A binder for this DUF4265 domain-containing protein from Arthrobacter faces a mixed chemical problem. The site spans helices, strands and loops, with hydrophobic side chains lying among many acidic ones. Covering the greasy surface releases water, but any polar group buried along the way needs a new partner.

The target sequence is: MSASWRDGLPAEVLADIDTLFGTGLGVAQEQLADHGAFLPAALVTTHDGGLRLVVVSPDDLDAEAAEVNVDGMIEDLYATLRQERGDFRAVAVISDIFLPEEDADAIQIAVEHSTGVAVSAIQPYHHDDDGKWSYPDPFVDPQERLVWPDAVEEAGPAEG

The starting design, a 94-residue minibinder, is: RYRAAGKEFYLKGPPSDSPTTYAPIVVDLSKGELPPPEVLQEYWARVAARDPDLEGKPFADLFTDELKAAIDAAFAKAMSGLSVSYEDLKRPNR

The two are predicted to dock like this:
Amino acid sequence: MSASWRDGLPAEVLADIDTLFGTGLGVAQEQLADHGAFLPAALVTTHDGGLRLVVVSPDDLDAEAAEVNVDGMIEDLYATLRQERGDFRAVAVISDIFLPEEDADAIQIAVEHSTGVAVSAIQPYHHDDDGKWSYPDPFVDPQERLVWPDAVEEAGPAEG
Amino acid sequence: RYRAAGKEFYLKGPPSDSPTTYAPIVVDLSKGELPPPEVLQEYWARVAARDPDLEGKPFADLFTDELKAAIDAAFAKAMSGLSVSYEDLKRPNR
Repeated sequence: MSASWRDGLPAEVLADIDTLFGTGLGVAQEQLADHGAFLPAALVTTHDGGLRLVVVSPDDLDAEAAEVNVDGMIEDLYATLRQERGDFRAVAVISDIFLPEEDADAIQIAVEHSTGVAVSAIQPYHHDDDGKWSYPDPFVDPQERLVWPDAVEEAGPAEG
Repeated sequence: RYRAAGKEFYLKGPPSDSPTTYAPIVVDLSKGELPPPEVLQEYWARVAARDPDLEGKPFADLFTDELKAAIDAAFAKAMSGLSVSYEDLKRPNR
């Protein structure tokens, strides 16, 4: 209920995070409705407030049908995000996950903000026999910093 | 296999040690008529507060058909290079 992780954060940082949570959930839910599953992807917020979707595909020119490696896709998404992080105000990685303790599928939106905030929204989901998708309320957990790790060195910021 | 806030979770998809590398496909969603940030922020706040008017309603309902098509085209391009079906992606990666 009370979102204590939000306490003390600037309004513009919270706005970026909330936008990425909403957009990421929307992207995942559209793919679930159309296909019942989705590949990992990323969202990036540029400094001017633009939003881009990033997906990855095999780069082998001779691959007729490359074997899928979801771990590798996520690693390559993060490598791309790190390489270009100077262009981004915030990023999100969208993953299709399984929660063994809940015995449930879920959408994870792992957000990092260039100011050093890192949080994930996790939304369980299921598809019942009537063909309806159900999206129980999401929850927010801490996220490991993978794009702006402890070396948010000299992230001095700004003006404030 | 992954952890957030002390919880263990698994990525969905078939297990693989494939050395395949992946390159990005980038789509500018701002040109796809993304909802205003304020609308997405307010919708998230209502969902987090458990507004009964939004029970069970997906965030994708805020997207136009044009935006959904652009998103789907990007994922379809990524899928076209893979030897996996969507059914195969539904399995937990253990």

All structures and binding outcomes here come from a model, and none is measured. Each mutant is built on the current lead, the best design so far, and compared with it. Residues belong to the binder unless marked as the target's.

The first mutant has phenylalanine in place of Trp44 and arginine in place of Lys77. Trp44, in the first helix, hydrogen-bonds to target Asp18 and lies against target Phe21, Leu25, Ala121, Pro138 and Val140. Lys77, in the second helix, has no steady contact. The pair is evaluated for its effect on binding, and the predicted call is unfavorable. Phe44 touches target Asp18, Phe21, Gly22 and Leu25, while Arg77 grazes target Ser57. The smaller ring's lost hydrogen bond and shorter reach may matter, but so may the arginine.

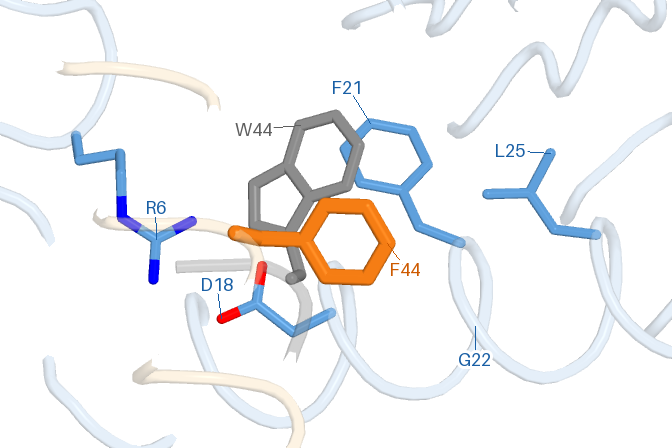
Phenylalanine (new, orange) in place of Trp44 (old, gray) near target Asp18, Phe21 and Leu25 (blue), with the old binder laid onto the new pose. Here and below, any dashes link polar atoms that lie close in one sampled model; a bond that most other predictions lack is treated as absent in the text.

Again on the starting design, isoleucine goes in place of Thr21 and lysine in place of Pro37. Loop residue Thr21 hydrogen-bonds to target Asp59 through backbone and side chain, and Pro37, in the first helix, brushes target Thr19. The pair is worth a look, because it is predicted to improve binding, and it becomes the current lead. Ile21 keeps only the backbone bond. Lys37 rests on target Thr19 and bonds to the backbone of target Gly49, though it nears the like charge of target Arg89. These contacts may help, but neither substitution can be credited alone.

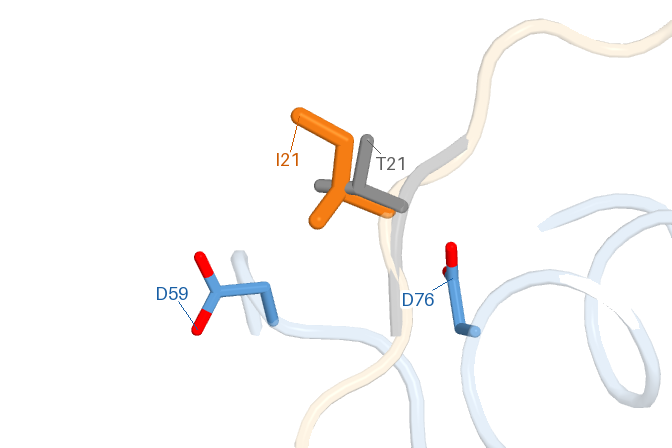
Isoleucine in place of Thr21, with target Asp59 and Asp76.

This lead now receives phenylalanine in place of Trp44 and arginine in place of Lys77. Here Trp44 covers the same patch without its hydrogen bond, and Lys77 still has no steady partner. Probably, by the model's account, the pair leaves the binder holding the target less tightly. Phe44 again misses target Ala121, Pro138 and Val140, Arg77 scarcely reaches target Ser57, and Lys37 lets go of target Thr19 and Gly49. A lost tryptophan hydrogen bond therefore seems insufficient to explain both results.

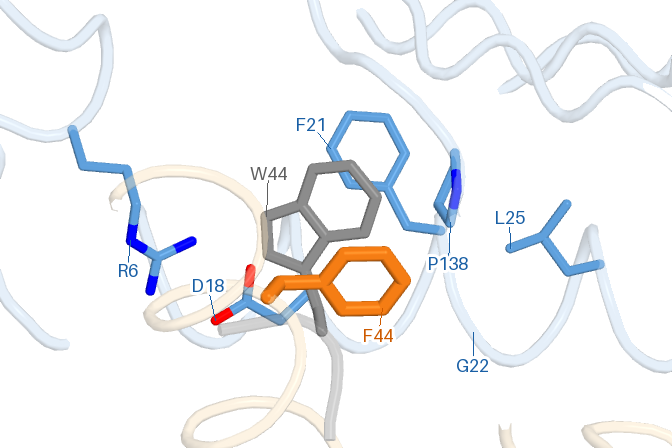
Phenylalanine in place of Trp44 near target Phe21, Leu25 and Pro138, with the old binder overlaid.

Next come alanine in place of Leu40 and phenylalanine in place of Trp44, a helical turn apart. Leu40 only skims target Thr19, Gly22 and Thr23, while Trp44 covers the patch around target Phe21. The computed call is favorable, and both substitutions join the current lead. Ala40 meets target Asp18, Phe44 touches target Phe21, Leu25 and Pro138, and Tyr43 and Ala48 gain target Pro138 and Arg6 respectively, although Lys37 loses its contacts. A smaller neighbor may let the helix settle so that phenylalanine fits, though this mutant also differs from the earlier Phe44 mutants in keeping Lys77.

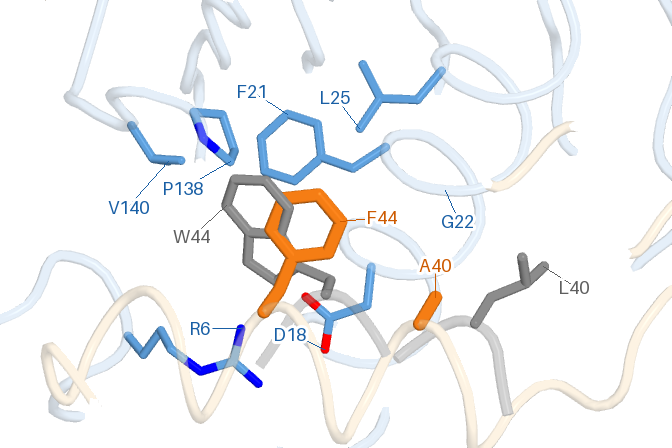
Alanine in place of Leu40 and phenylalanine in place of Trp44 near target Asp18, Phe21, Leu25 and Pro138, with the old binder overlaid.

Now take alanine in place of Leu29 and histidine in place of Asp72. Loop residue Leu29 pairs backbones with target Leu51 and nestles against target Leu51 and Leu53. Asp72, in the second helix, hydrogen-bonds to target Gln31 near the acidic target Glu30 and Asp34. This pair is instructive, because it greatly impairs predicted binding. Ala29 keeps the backbone bond but loses target Leu53, and His72 makes only glancing contacts. The lost packing and hydrogen bond plausibly outweigh any relief of charge repulsion.

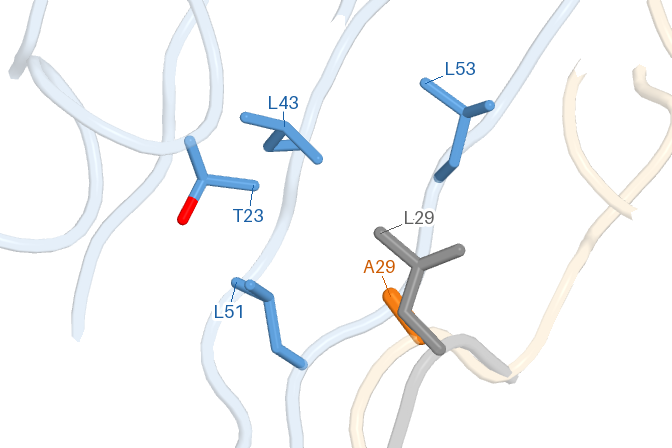
Alanine in place of Leu29, with target Leu43, Leu51 and Leu53.

Another mutant has valine in place of Phe44 and tyrosine in place of Leu89. Phe44 spans target Phe21, Leu25 and Pro138, and Leu89, in the third helix, touches target Leu39. The prediction is that this probably leaves binding far weaker. Tyr89 reaches more residues and bonds to the backbone of target Phe38, but Val44 retains only target Phe21. New contacts in one place apparently need not repay a loss in another.

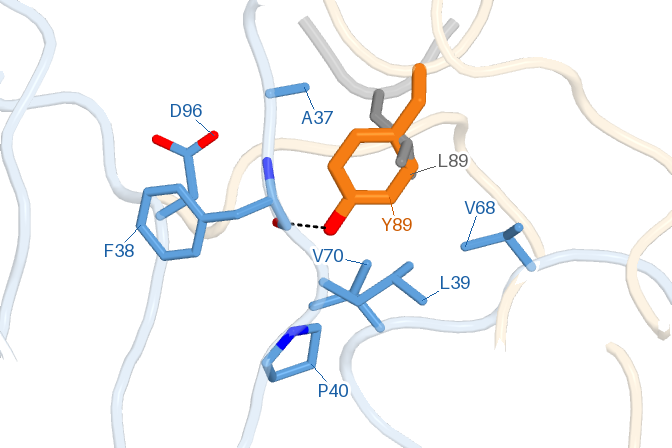
Tyrosine in place of Leu89, with target Phe38, Leu39, Val68 and Val70.

Aspartate in place of Phe44 comes with isoleucine in place of Lys90. The ring occupies its hydrophobic patch, and Lys90, in the third helix, rests on target Gly36. The modelled effect on binding is strongly unfavorable. Asp44 gives up the packing and sits near target Asp18, while Ile90 only grazes target Gly36 and Ala37. A carboxylate is likely costly beside both greasy surface and another negative charge.

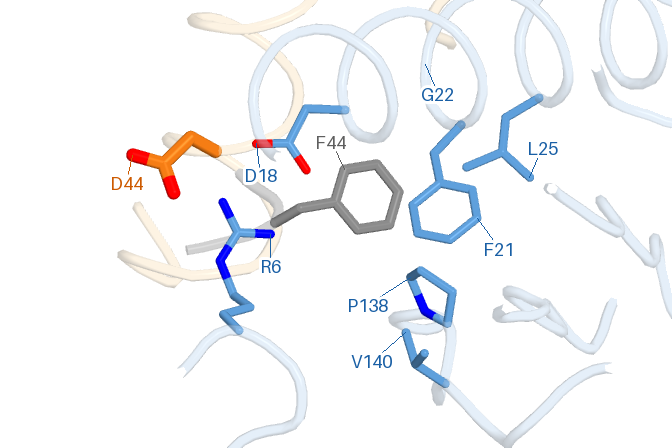
Aspartate in place of Phe44, with target Asp18, Phe21 and Leu25.

Consider phenylalanine in place of Tyr22 and glutamate in place of Leu29. Tyr22, in the third strand, lies among target Val56, Pro58, Gly72, Met73 and their neighbors, bonding to the backbone of target Glu67 and Asn69. Leu29 holds target Leu51 and Leu53. The pair merits attention, because it is expected to impair binding severely. Without a hydroxyl, Phe22 loses those bonds and much of its packing, and Glu29 has no steady contact. Either loss could account for the result.

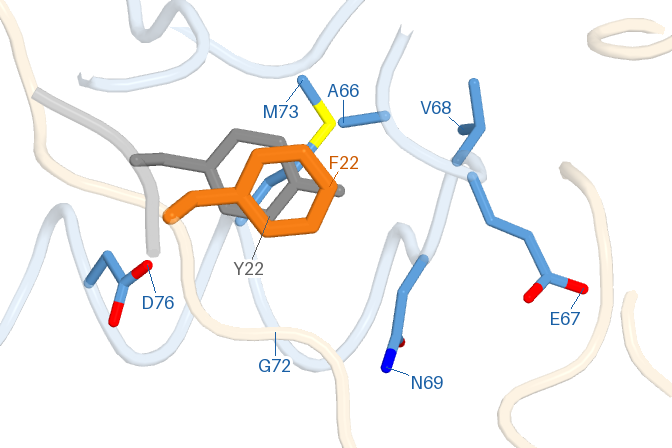
Phenylalanine in place of Tyr22, with target Glu67, Asn69 and Met73.

The next mutant carries glutamine in place of Ala23 and arginine in place of Ala40. Ala23, in the third strand, pairs backbones with target Ser57 and touches target Asp59, while Ala40 meets target Asp18. In the model, the binder probably holds on much less tightly. Gln23 keeps alanine's contacts, but Arg40 shifts to target Thr19, and Tyr43 and Val47 both leave target Pro138. This suggests that bulk at position 40 displaces the first helix.

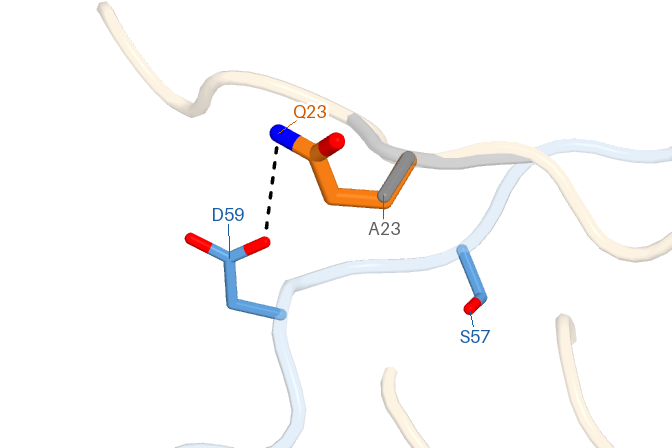
Glutamine in place of Ala23, with target Ser57 and Asp59.

Glycine in place of Met79 and phenylalanine in place of Leu82 alter the second helix and the following loop. Both old residues touch target Leu39, and Leu82 also meets target Pro58, Val68 and Met73. The predicted call is strongly unfavorable. Phe82 keeps those partners and adds target Glu67, while Gly79 hardly reaches target Leu39. Glycine may leave a gap and loosen the helix, or the ring may crowd its surroundings.

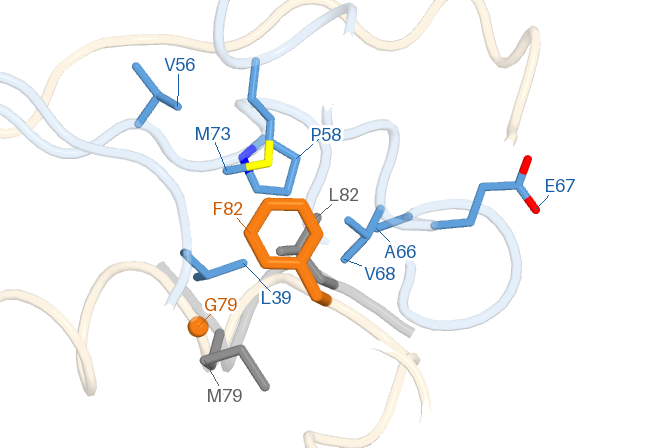
Glycine in place of Met79 and phenylalanine in place of Leu82, with target Leu39, Pro58, Val68 and Met73.

Then come valine in place of Leu34, a loop residue that skims target Leu51, and isoleucine in place of Phe44, which spans target Phe21, Leu25 and Pro138. These are worth a look, because they sharply impair computed binding. Val34 has no steady contact, and Ile44 reaches only target Phe21 and Gly22. A short, branched side chain seems unable to cover the same ground as a flat ring.

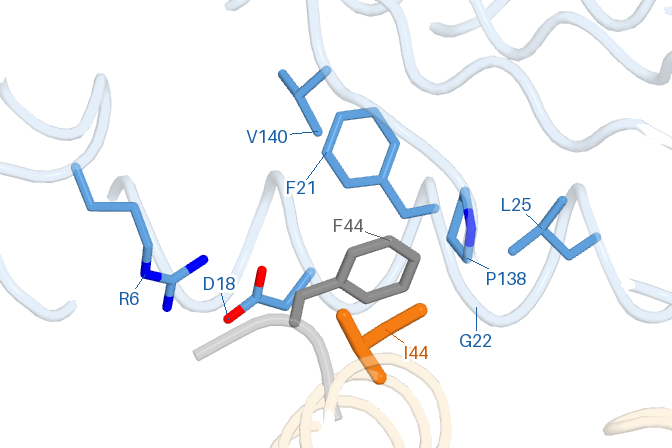
Isoleucine in place of Phe44, with target Phe21, Gly22, Leu25 and Pro138.

Within the first helix, arginine goes in place of Gln41, which touches target Ala15, and leucine in place of Phe44 on its hydrophobic patch. Probably, the model says, this leaves the binder far less tightly bound. Arg41 meets target Asp18, and Leu44 touches target Asp18 and Phe21 but misses target Leu25 and Pro138. The resemblance to valine and isoleucine suggests that hydrophobicity alone is insufficient here.

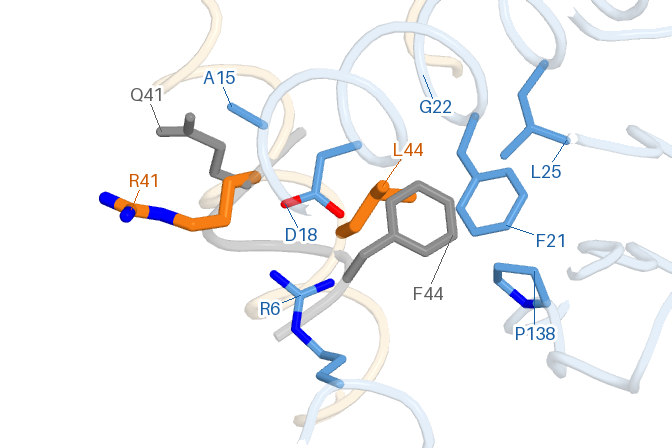
Arginine in place of Gln41 and leucine in place of Phe44, with target Ala15, Asp18 and Phe21.

Glutamine in place of Ser16 is paired with glutamate in place of Ala45. Loop residue Ser16 bonds to the backbone of target Val68 and touches target Asn69, and Ala45, in the first helix, brushes target Arg6. The computed call is unfavorable. Gln16 trades that bond for one to target Glu67, Glu45 still only brushes the arginine, and Phe44 loses target Pro138. Glutamine may be too long to preserve the loop's original fit.

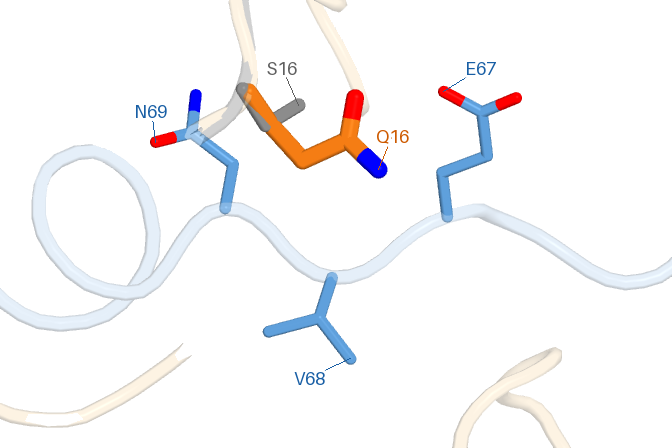
Glutamine in place of Ser16, with target Glu67, Val68 and Asn69.

A related mutant has asparagine in place of Ser16 and methionine in place of Val27. Ser16 bonds to target Val68, and Val27, in the third strand, pairs backbones with target Leu53. The pair is informative, because it hardly moves predicted binding, and the current lead stays. Asn16 keeps serine's bond and adds one to target Glu67, while Met27 preserves the pairing. Retaining the existing bonds may matter more than adding another.

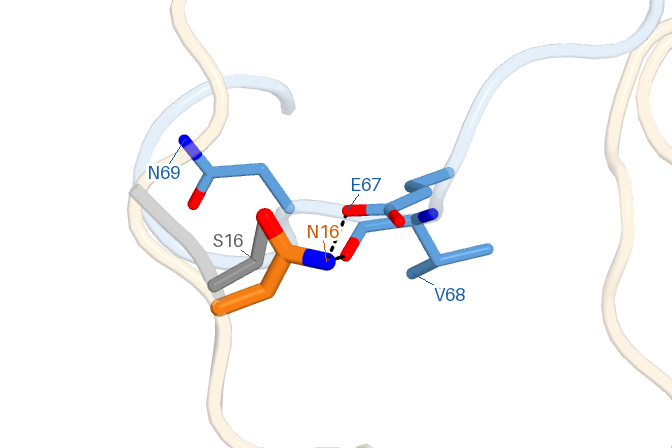
Asparagine in place of Ser16, with target Glu67, Val68 and Asn69.

Next, tyrosine goes in place of Phe9 and glycine in place of Arg50. Phe9, in the second strand, lies on target Ile97 and Gln108, and loop residue Arg50 touches target Met1. The binder is expected to hold about as tightly as before, and neither substitution is kept. Tyr9 retains the packing and adds a hydrogen bond to target Gln108, while Gly50 loses contact. The effects may cancel, or both may be small.

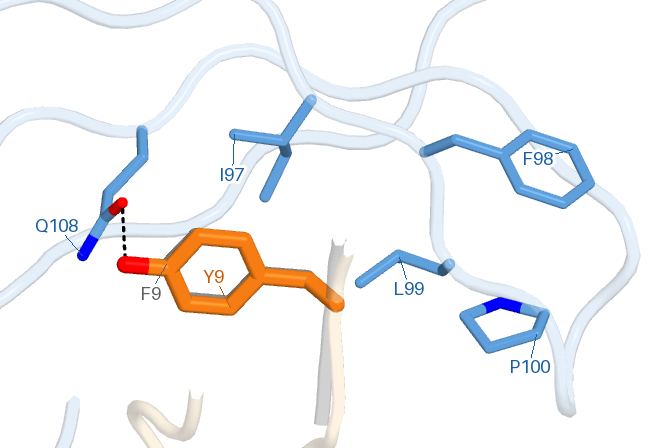
Tyrosine in place of Phe9, with target Ile97 and Gln108.

Threonine in place of Ala48 accompanies leucine in place of Phe63. Ala48, in the first helix, touches target Arg6, and loop residue Phe63 covers target Thr23, Gly26 and Val27. The modelled call is strongly unfavorable. Thr48 has no steady contact, and Leu63 keeps only target Gly26. Glycine leaves a shallow spot on the target helix, which a ring probably covers better.

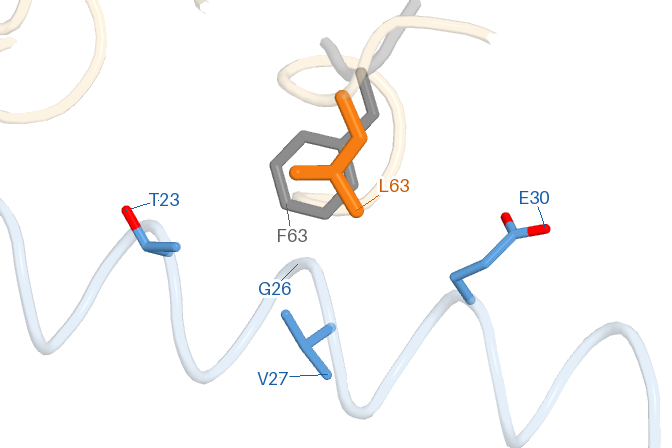
Leucine in place of Phe63, with target Thr23, Gly26 and Val27.

Another mutant has asparagine in place of Tyr43, which rests on target Pro138 from the first helix, and phenylalanine in place of Lys77, which lacks a steady partner. It deserves a look, because it greatly impairs predicted binding. Asn43 loses contact, while Phe77 settles on target Ser57. The missing tyrosine ring may be responsible, although every mutant that replaces Lys77 also fares worse.

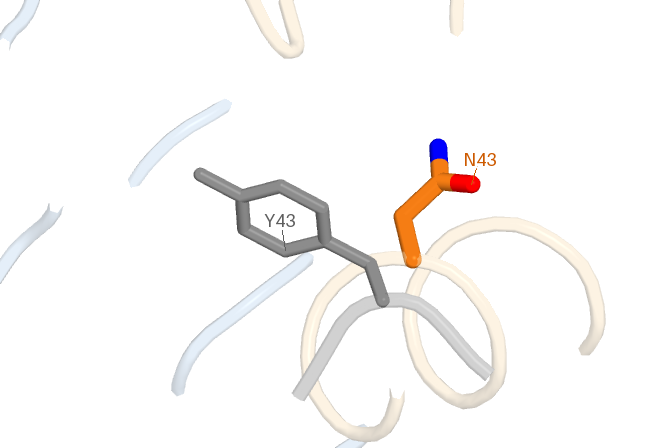
Asparagine in place of Tyr43, with the old binder overlaid and no target residue close enough to draw.

Glutamine in place of Pro58 and valine in place of Phe63 both fall in a loop. Pro58 skims target Gln29 and Tyr135, and Phe63 covers target Thr23, Gly26 and Val27. Probably, as modelled, the pair leaves binding much weaker. Gln58 only grazes target Ala33, Val63 has no steady contact, and Ala40, Tyr43 and Ala48 lose their partners. This again points to the ring, though removing proline may also loosen the loop.

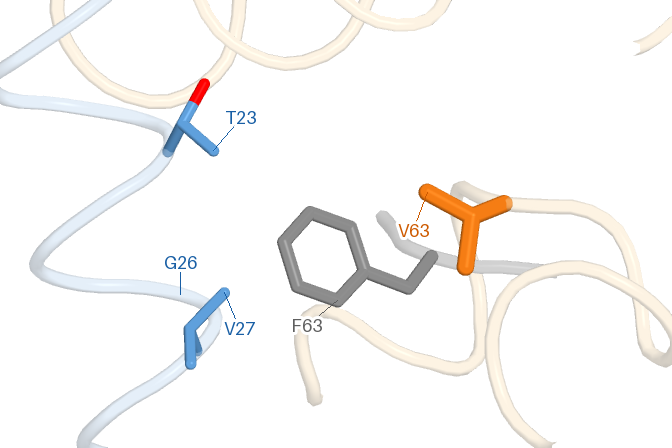
Valine in place of Phe63, with target Thr23, Gly26 and Val27.

The best design overall carries isoleucine in place of Thr21, lysine in place of Pro37, alanine in place of Leu40 and phenylalanine in place of Trp44. It is predicted to bind better than the starting design, with a confidently modelled interface.

Its sequence is: RYRAAGKEFYLKGPPSDSPTIYAPIVVDLSKGELPPKEVAQEYFARVAARDPDLEGKPFADLFTDELKAAIDAAFAKAMSGLSVSYEDLKRPNR

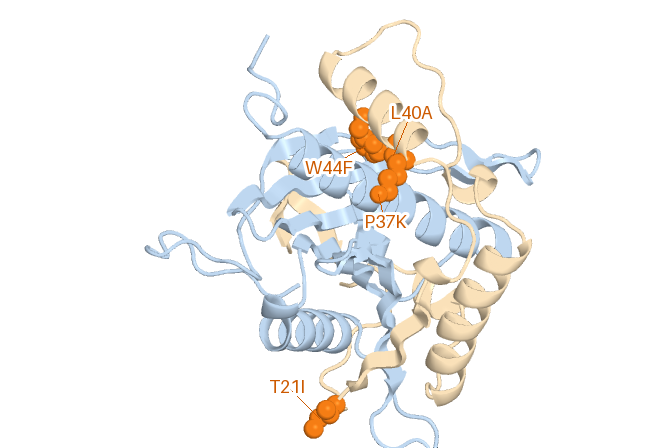
The whole final complex, with the target pale blue, the binder pale orange and the side chains that differ from the start as orange spheres.

The predictions favor a binder that pairs its backbone with the target's strands and covers the neighboring hydrophobic surface. Tyr10 and Lys12 pair with target Phe98 and Asp96, while Ala23, Ile25, Val27 and Leu29 run along target Ser57, Val55, Leu53 and Leu51. Lys7 and Lys12 supply positive charge for target Glu102, Asp96 and Asp105, and Phe75 lies among target Val27, Leu39 and Val55.

Because substitutions come in pairs, the preferences at single positions are inferences. The predictions favor aromatic rings at position 44, over target Phe21, Leu25 and Pro138, and at position 63, over target Gly26. Phenylalanine at 44 does best alongside a small residue at 40. They also favor keeping tyrosine at 22 and 43, leucine at 29 and 82, methionine at 79, and a short polar side chain at 16 that bonds to the backbone of target Val68. They disfavor aliphatic replacements for the rings at 44 and 63, negative charge at 29 or 44, bulk at 40, and giving up established packing for new contacts elsewhere.